Substitutions in a nanobody against a Myxococcia MerR family regulator

Target, a MerR family transcriptional regulator from Myxococcia (possibly one domain of it): MTRRSVRTSEVLVFLGAREETAFFRRLREEGLFEGAELAPEEAEELRLAKLLMEELGVNAEGVDVALHLRRRLFALEQRARALADALERERKKR

Starting nanobody, numbered sequentially along the chain: QVQLQESGGGLVQAGGSLRLSCAASGSTSRIKSFGWYRQAPGKEREQVAGIDSRDYPDYADSVKGRFTISRDNDTVYLQMNSLKPEDTAVYYCAAGRSLLIGGESYYGYWGQGTQVTVSS

Backbone model:
């Protein structure tokens, strides 16, 4: 494995939490972050999940929706950039 | 407790098609997403496709336009068209209780795998 994954437990320690911390247990009950390791983008999602739950009072179901929508937004931005690049190539042919 | 059973694998010539099926059984009411992964010998397991409870699909770039994921209740399918020798792998079904697709950390349930072999 050459990717930059980190242990889920280590990300939690960095965030000042543990696997038994209430917010994380509720996330696991919703089926989030069940793996022992996280990719960098998943570690960021855990950080955001903690922020949403502890600072803004969002429940785990709401976090699931929010993270899903965030990924959809990133996918749309990527498609929009690809379209913009294609249109620029057509403009240069004129 | 969720069990996943893949079927539909086999040997096919390049350019051919296969349809994989994955039946989920057990406590399936909380499943919100399915995914297909594959692992070729000596390589890391990689995502092929995912689908959430609203049937919103996502695909790896290497299979876009050739593979289609779909779902019918607790059965998920992977239609594989225009198969290439590099598609040869063991294909795994995965299921999760999260809307998120595309990351292994969001799938808590995995099947045993079904072999797909594409000959030239």
């Amino acid at each position: 494995m050459t990717r930059r994954s980190v242990r889920t437990s280590e990300v939690l320690v960095f965030l000042g939490a543990r696997e038994e911390t209430a917010f994380f247990r509720r996330l696991r009950e919703e089926g989030l972050f069940e793996g022992a390791e996280l990719a960098p983008e998943e570690a960021e999602e855990l950080r955001l999940a903690k922020l949403l739950m502890e600072e803004l009072g969002v429940n785990a179901e709401g976090v699931d929706v929010a993270l899903h929508l965030r990924r959809r937004l990133f996918a749309l931005e990527q498609r929009a950039r690809a379209l913009a690049d294609a249109l620029e190539r057509e403009r240069k042919k004129r | 407790q969720v069990q996943l059973q893949e079927s539909g694998g086999g040997l096919v010539q390049a350019g051919g098609s296969l349809r994989l099926s994955c039946a989920a059984s057990g406590s399936t009411s909380r499943i919100k997403s399915f995914g297909w992964y594959r692992q070729a010998p000596g390589k890391e397991r990689e995502q092929v496709a995912g689908i959430d409870s609203r049937d919103y699909p996502d695909y790896a770039d290497s299979v876009k336009g050739r593979f289609t994921i779909s779902r019918d209740n607790d059965t998920v399918y992977l239609q594989m068209n225009s198969l290439k020798p590099e598609d040869t792998a063991v294909y795994y079904c995965a299921a999760g209780r999260s809307l998120l697709i595309g990351g292994e950390s969001y799938y808590g349930y995995w099947g045993q795998g079904t072999q797909v072999t594409v000959s030239s």

All structures and outcomes described here are computed predictions, and none has been checked by experiment.

1. The first variant made S105->R and G108->D in the binder's CDR3. S105 had hydrogen-bonded to target E42 and, backbone to backbone, to target E34, which also bonded to the backbone of G108. The variant ranked lower than the starting design, which remained the running best. It could not be placed reliably, but an aspartate beside E34 would plausibly be repelled.

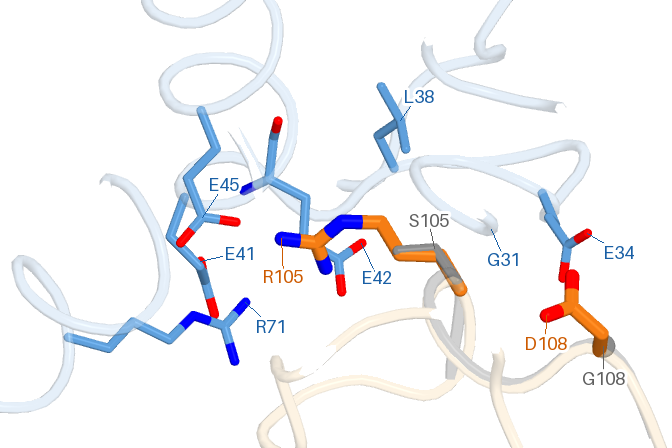
S105->R and G108->D overlaid on the earlier pose near target E34 and E42, with old side chains gray, new ones orange and target residues blue. Throughout, dashed lines are the polar contacts of just the one model drawn; the description keeps to bonds found in a majority of the models.

2. G102->W, G103->Y, S105->K and G108->K changed the same loop. G102 had grazed target R71, G103 had grazed target E42 and R71, and S105 and G108 had held the bonds just described. The combination was computed to be unfavorable and gave no dependable pose. Aromatic rings in place of glycines may have crowded the loop or restricted its turn.

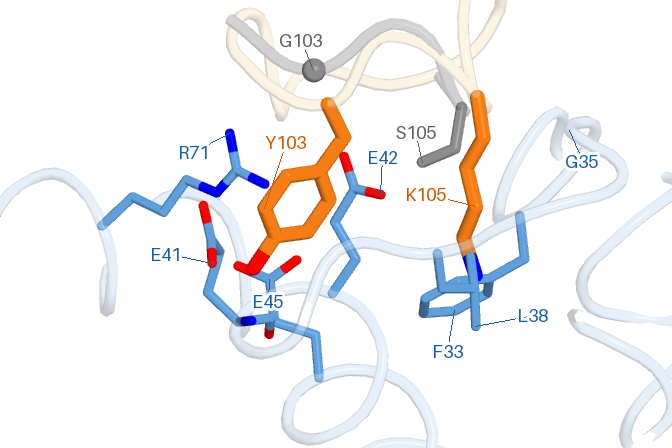
S105->K and G103->Y superimposed on the earlier pose, with target E42, E45 and R71.

3. S98->W and L100->Y enlarged two CDR3 side chains. S98 had rested on target L32 and hydrogen-bonded to target D64, while L100 lay among target L32, L67, H68 and R71. These substitutions were predicted to diminish binding. The new contacts were uncertain, though such closely surrounded positions probably had little room for large rings.

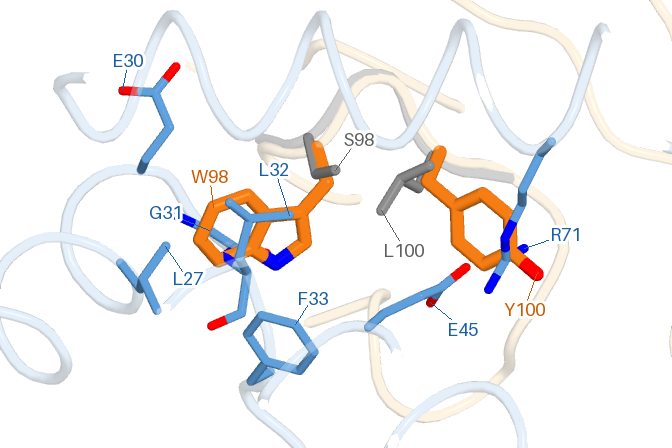
S98->W and L100->Y laid over the earlier pose beside target G31, L32 and R71.

4. Y56->Q in CDR2 came with S98->K, L99->N and G108->A in CDR3. Y56 had leaned on target R72, and L99 had covered target D64, V65 and H68 while bonding to D64 through its backbone. S98 had bonded to target D64 and G108 to target E34. The variant ranked lower, without a trustworthy pose. Lost nonpolar contact or crowding at position 98 could have contributed.

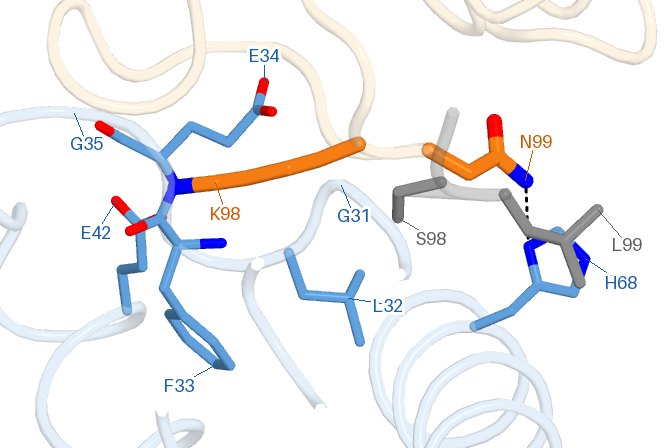
S98->K and L99->N with target L32, E34 and H68.

5. R30->K in CDR1 was paired with L99->T. Binder R30 had formed a salt bridge with target E30, and L99 had lain across target D64, V65 and H68. The ranking was essentially unchanged, so the starting design stayed the running best. K30 made no lasting contact. T99 lost V65 but stayed against D64 and H68, adding a side-chain hydrogen bond to D64 and a backbone bond to H68. The polar gains may have offset the losses.

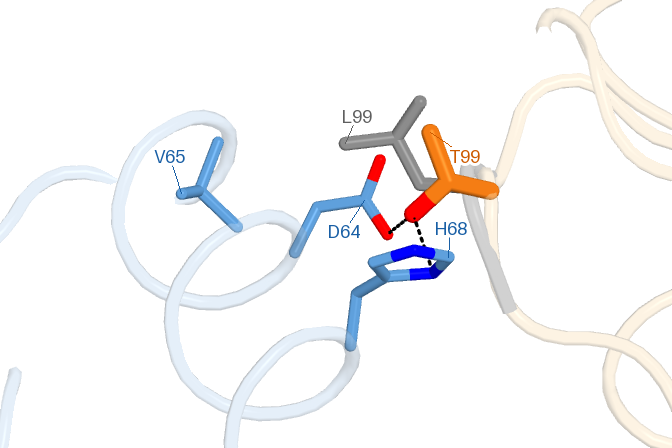
L99->T next to target D64, V65 and H68.

6. The next variant carried R54->S in CDR2 and R97->Y in CDR3. R54 had no persistent partner, whereas R97 had bonded to the backbone of target R28 and E29, touched target G31 and formed a salt bridge with target E34. The pair was computed to be unfavorable, and its placement was unresolved. Losing a positive charge beside this acidic stretch was a plausible cause.

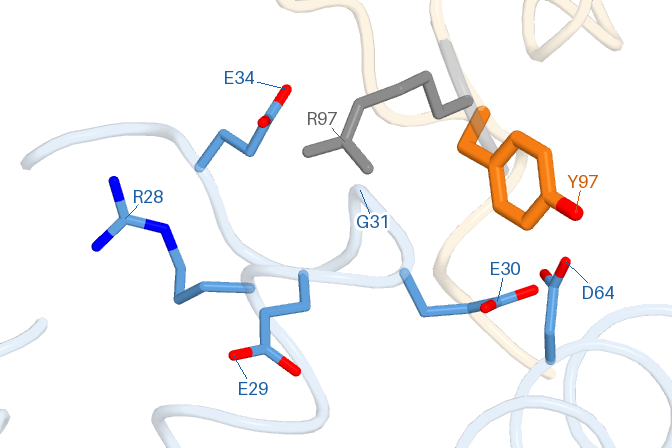
R97->Y overlaid on the earlier pose near target R28, E29, G31 and E34.

7. D52->N in CDR2 accompanied Y106->F in CDR3. D52 had hydrogen-bonded to target H68, and Y106 had sat against target L32, F33 and E42 while bonding to target E45. The modelled interface improved, and this variant became the running best. F106 kept the ring contacts without the E45 bond, and N52 only brushed H68. The contacts did not explain the gain, though shedding a negative charge near an acidic surface, or a partly buried hydroxyl, might have helped.

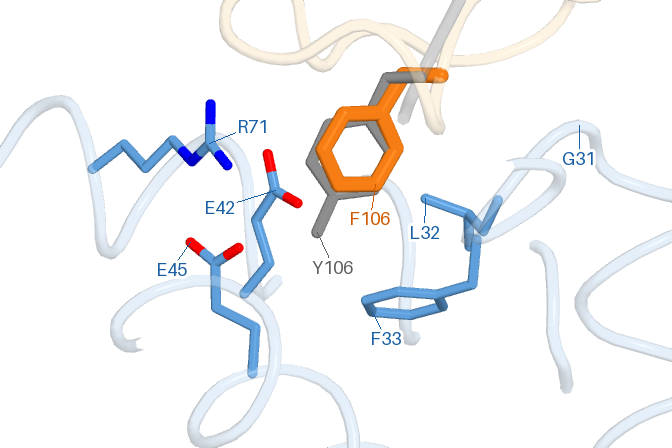
Y106->F among target L32, F33, E42 and E45.

8. S105->T and F106->L altered neighboring CDR3 residues. S105 now touched target F33, paired its backbone with target F33 and E34 and bonded to target E42. F106 lay against target L32, F33 and E42. This variant ranked below the running best and found no convincing pose. Branching at 105 may have disturbed the backbone pairing, or leucine may have covered the patch less well than a flat ring.

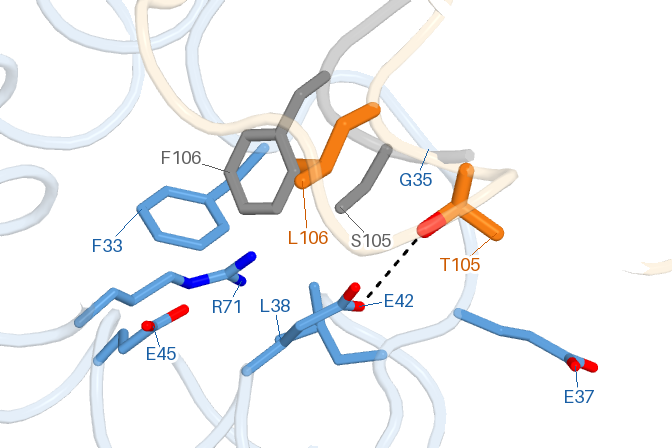
S105->T and F106->L near target F33, E42 and E45.

9. N52->D restored the original aspartate where asparagine had brushed target H68, and F106->R replaced the ring lying on target L32, F33 and E42. Together they were predicted to diminish binding greatly, with no reliable placement. The starting design had accommodated D52, which pointed toward R106. Despite the nearby glutamates, a charged side chain probably suited the nonpolar L32 and F33 poorly.

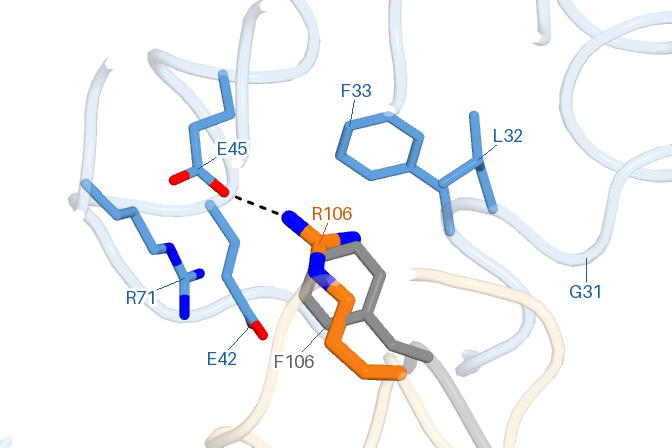
F106->R with target L32, F33, E42 and E45.

10. S98->F, L99->V, L100->M and Y107->R were made together. The first three residues had met target L32 and the helical face from D64 to R71, while Y107 had only skimmed target E34. The variant ranked far lower, and its contacts could not be established. As with the earlier tryptophan and lysine, a large residue at 98 may not have fitted, although the other substitutions clouded that reading.

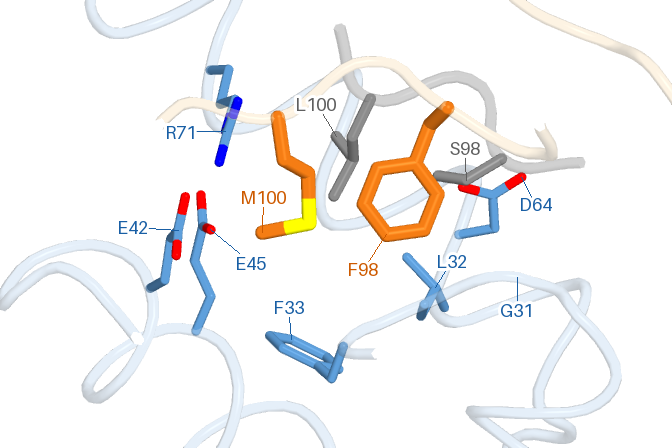
L100->M and S98->F superimposed on the earlier pose, with target L32, D64 and R71.

11. K32->R in CDR1 was combined with L99->E. Binder K32 had formed salt bridges with target E30 and D64, and L99 had rested on target D64, V65 and H68. The pair was computed to be strongly unfavorable and yielded no credible pose. Arginine preserved the charge at 32, so repulsion between E99 and target D64 seemed the likelier problem.

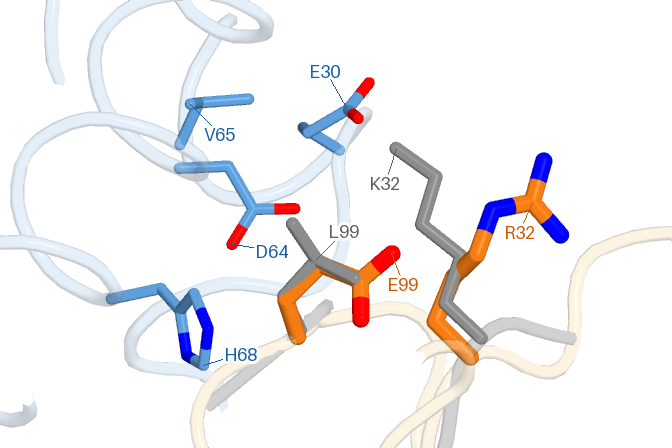
L99->E and K32->R beside target E30, D64, V65 and H68.

12. This variant introduced L99->V, L100->I, F106->Q and Y107->F. The leucines had lain along the target helix around H68, F106 had covered target L32, F33 and E42, and Y107 had skimmed target E34. It ranked much lower than the running best and could not be positioned with confidence. Trading the ring at 106 for a polar amide was one plausible cost.

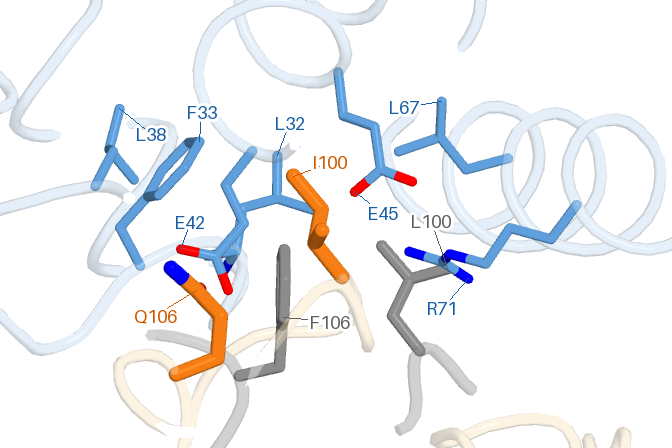
L100->I and F106->Q with target L32, F33, L67 and R71.

13. L100->I was next paired with Y107->A. L100 had nestled among target L32, L67, H68 and R71, and Y107 had made only marginal contact with target E34. Binding was predicted to diminish sharply, and the pose was again uncertain. The earlier contacts offered little explanation. Y107 may have supported the shape of CDR3, or isoleucine may have fitted poorly in this version of the loop.

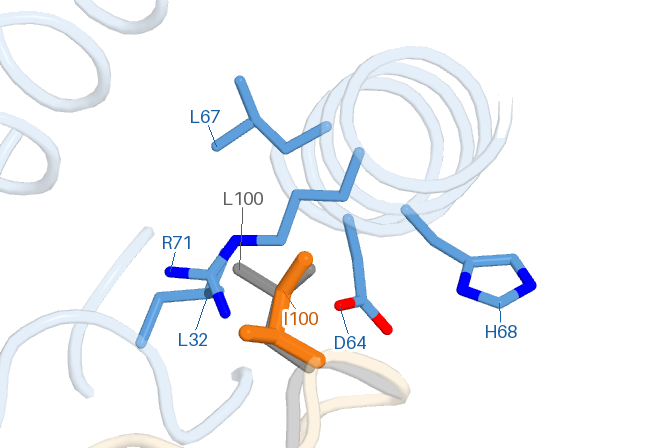
L100->I laid over the earlier pose near target L32, L67, H68 and R71.

14. R54->F, L100->I, G103->S and G108->R came together. R54 had lacked a stable partner, L100 had touched target L32, L67, H68 and R71, G103 had grazed target E42, and G108 had bonded through its backbone to target E34. The modelled interface improved greatly, making this the running best.

F54 settled against target H68, and I100 kept the helix contacts while leaving L32. S103 hydrogen-bonded to target E42 and R71, and R108 lay along E34 in a salt bridge. Binder S98 took over from R97 against target G31 but lost its bond to target D64, and the backbone bond from G102 to R71 disappeared. Side chains at previously underused positions probably outweighed those losses, though no single substitution could be credited.

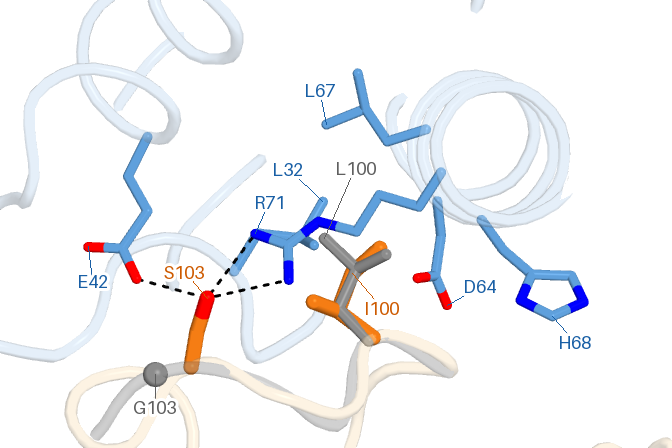
L100->I and G103->S with target E42, L67, H68 and R71.

15. Y56->A and F106->L removed aromatic rings that had rested on target H68 and R72 and on target L32 and F33, respectively. The modelled interface deteriorated. A56 offered only a backbone bond to R72, and L106 merely grazed target G31 and R71. Binder S98 left G31 and S103 lost target E42. Binder F54 reached target L69 and binder D55 engaged H68, but these contacts apparently could not replace the broad surfaces of the rings.

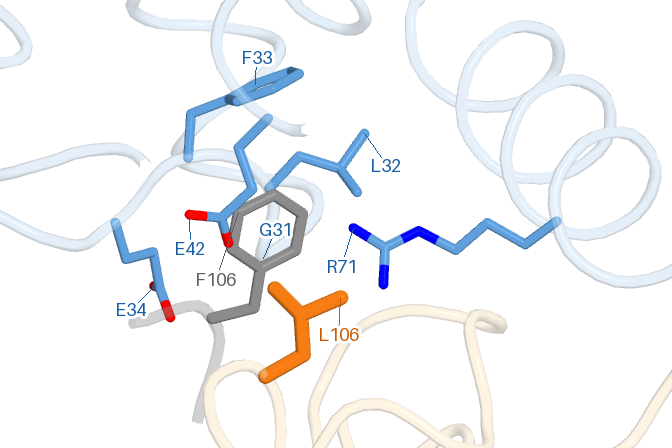
F106->L near target G31, L32, F33 and R71.

16. I100->L and S103->G returned two positions to their starting residues. I100 had lain against target L67, H68 and R71, and S103 had bonded to target E42 and R71. The variant ranked far lower. L100 reached the same partners, but G103 made only glancing contact, and binder S98 left target G31. The pair evidently mattered, most likely through the serine hydroxyl linking E42 and R71, although the isoleucine's share was not separated.

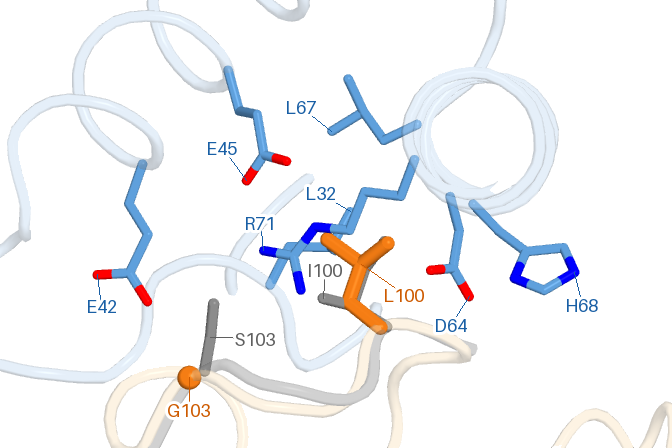
I100->L and S103->G with target E42, L67, H68 and R71.

17. N52->D and R108->G were also reversions. N52 had by now formed a hydrogen bond to target H68, and R108 had its salt bridge to target E34. This pair was computed to be unfavorable. D52 kept the bond and rested against H68, while G108 scarcely reached E34. Binder R97, S98 and S105 recovered earlier contacts with target G31, D64 and E34, respectively, but Y56 left H68 and S98 left G31. The lost salt bridge and a more negative binder facing an acidic site could both have contributed.

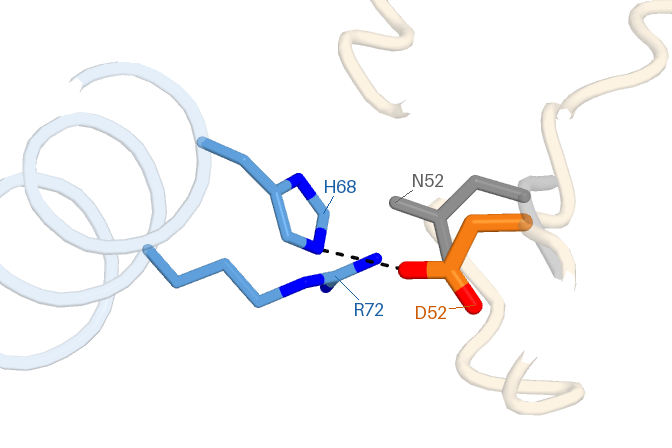
N52->D beside target H68 and R72.

18. Y56->M, S103->T, F106->Y and R108->V were then combined. On the target, Y56 had contacted H68 and R72, S103 had bonded to E42 and R71, F106 had covered L32 and F33, and R108 had paired with E34. The modelled interface deteriorated badly. M56 retained its partners, but T103 lost E42, Y106 lost F33 and V108 only skimmed E34. Binder S98 exchanged target G31 for a bond to target D64. The cost probably came from loosening several CDR3 contacts at once.

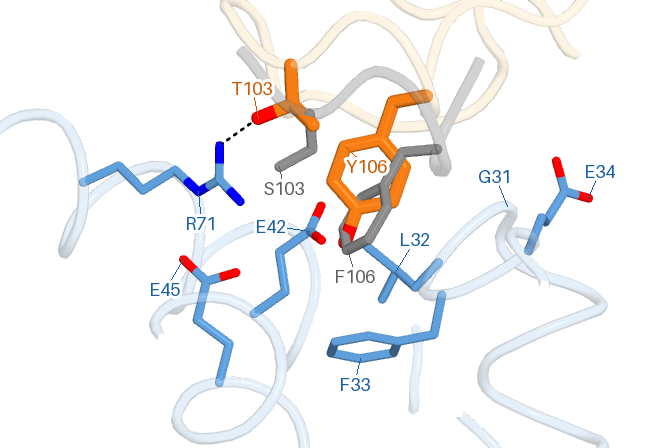
F106->Y and S103->T with target L32, F33, E42 and R71.

19. P57->T in CDR2 and G96->S at the base of CDR3 changed residues that had no consistent contact with the target. The variant was predicted to boost binding and became the running best. T57 still had no regular partner and S96 only brushed target G31, but binder S98 regained its hydrogen bond to target D64. The direct contacts explained little, so the benefit may have come from a change in loop conformation.

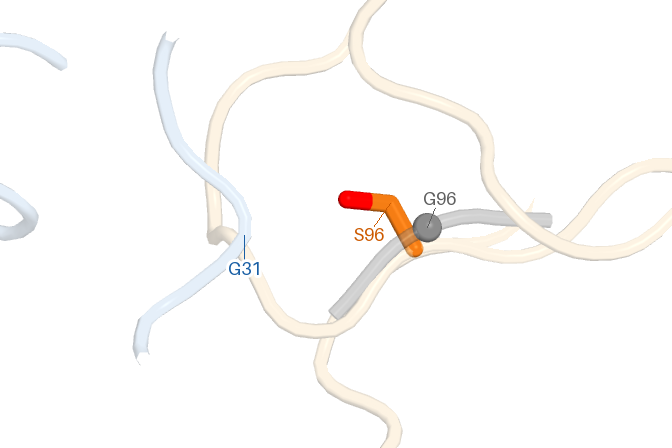
G96->S next to target G31.

The design from variant 19 was the best overall, ranking far higher than the start with a confidently modelled interface. It carried D52->N, R54->F, P57->T, G96->S, L100->I, G103->S, Y106->F and G108->R.

Final nanobody: QVQLQESGGGLVQAGGSLRLSCAASGSTSRIKSFGWYRQAPGKEREQVAGINSFDYTDYADSVKGRFTISRDNDTVYLQMNSLKPEDTAVYYCAASRSLIIGSESFYRYWGQGTQVTVSS

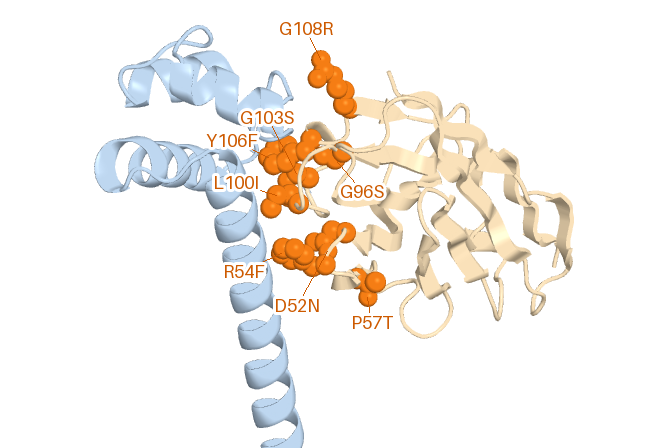
The whole final complex, with the target pale blue, the binder pale orange and the side chains that differ from the start as orange spheres.

The predictions favored a binder that covered two neighboring target surfaces, mainly with CDR3. Along the helix from target D64 to R72, they favored aliphatic side chains at binder positions 99 and 100 and aromatic ones at 54 and 56, with N52 bonding to target H68. Threonine at 99 was tolerated. On the loop containing target L32 and F33, they favored phenylalanine at binder position 106, with a small serine at 98 fitting against target G31 and L32 and bonding to D64.

Around these surfaces, the preferred designs matched the target's charged groups. Binder K32 paired with target E30 and D64, R108 with target E34, and framework E44 with target R3, while S103 linked target E42 and R71.

The predictions argued against acidic residues facing target D64 or E34, bulky residues at binder position 98, and nonaromatic residues at 106. Every variant that replaced binder S105 or Y107 also ranked lower. Because substitutions always came in groups, these preferences remained inferences about individual positions, and best supported was keeping I100 and S103 together in the final loop.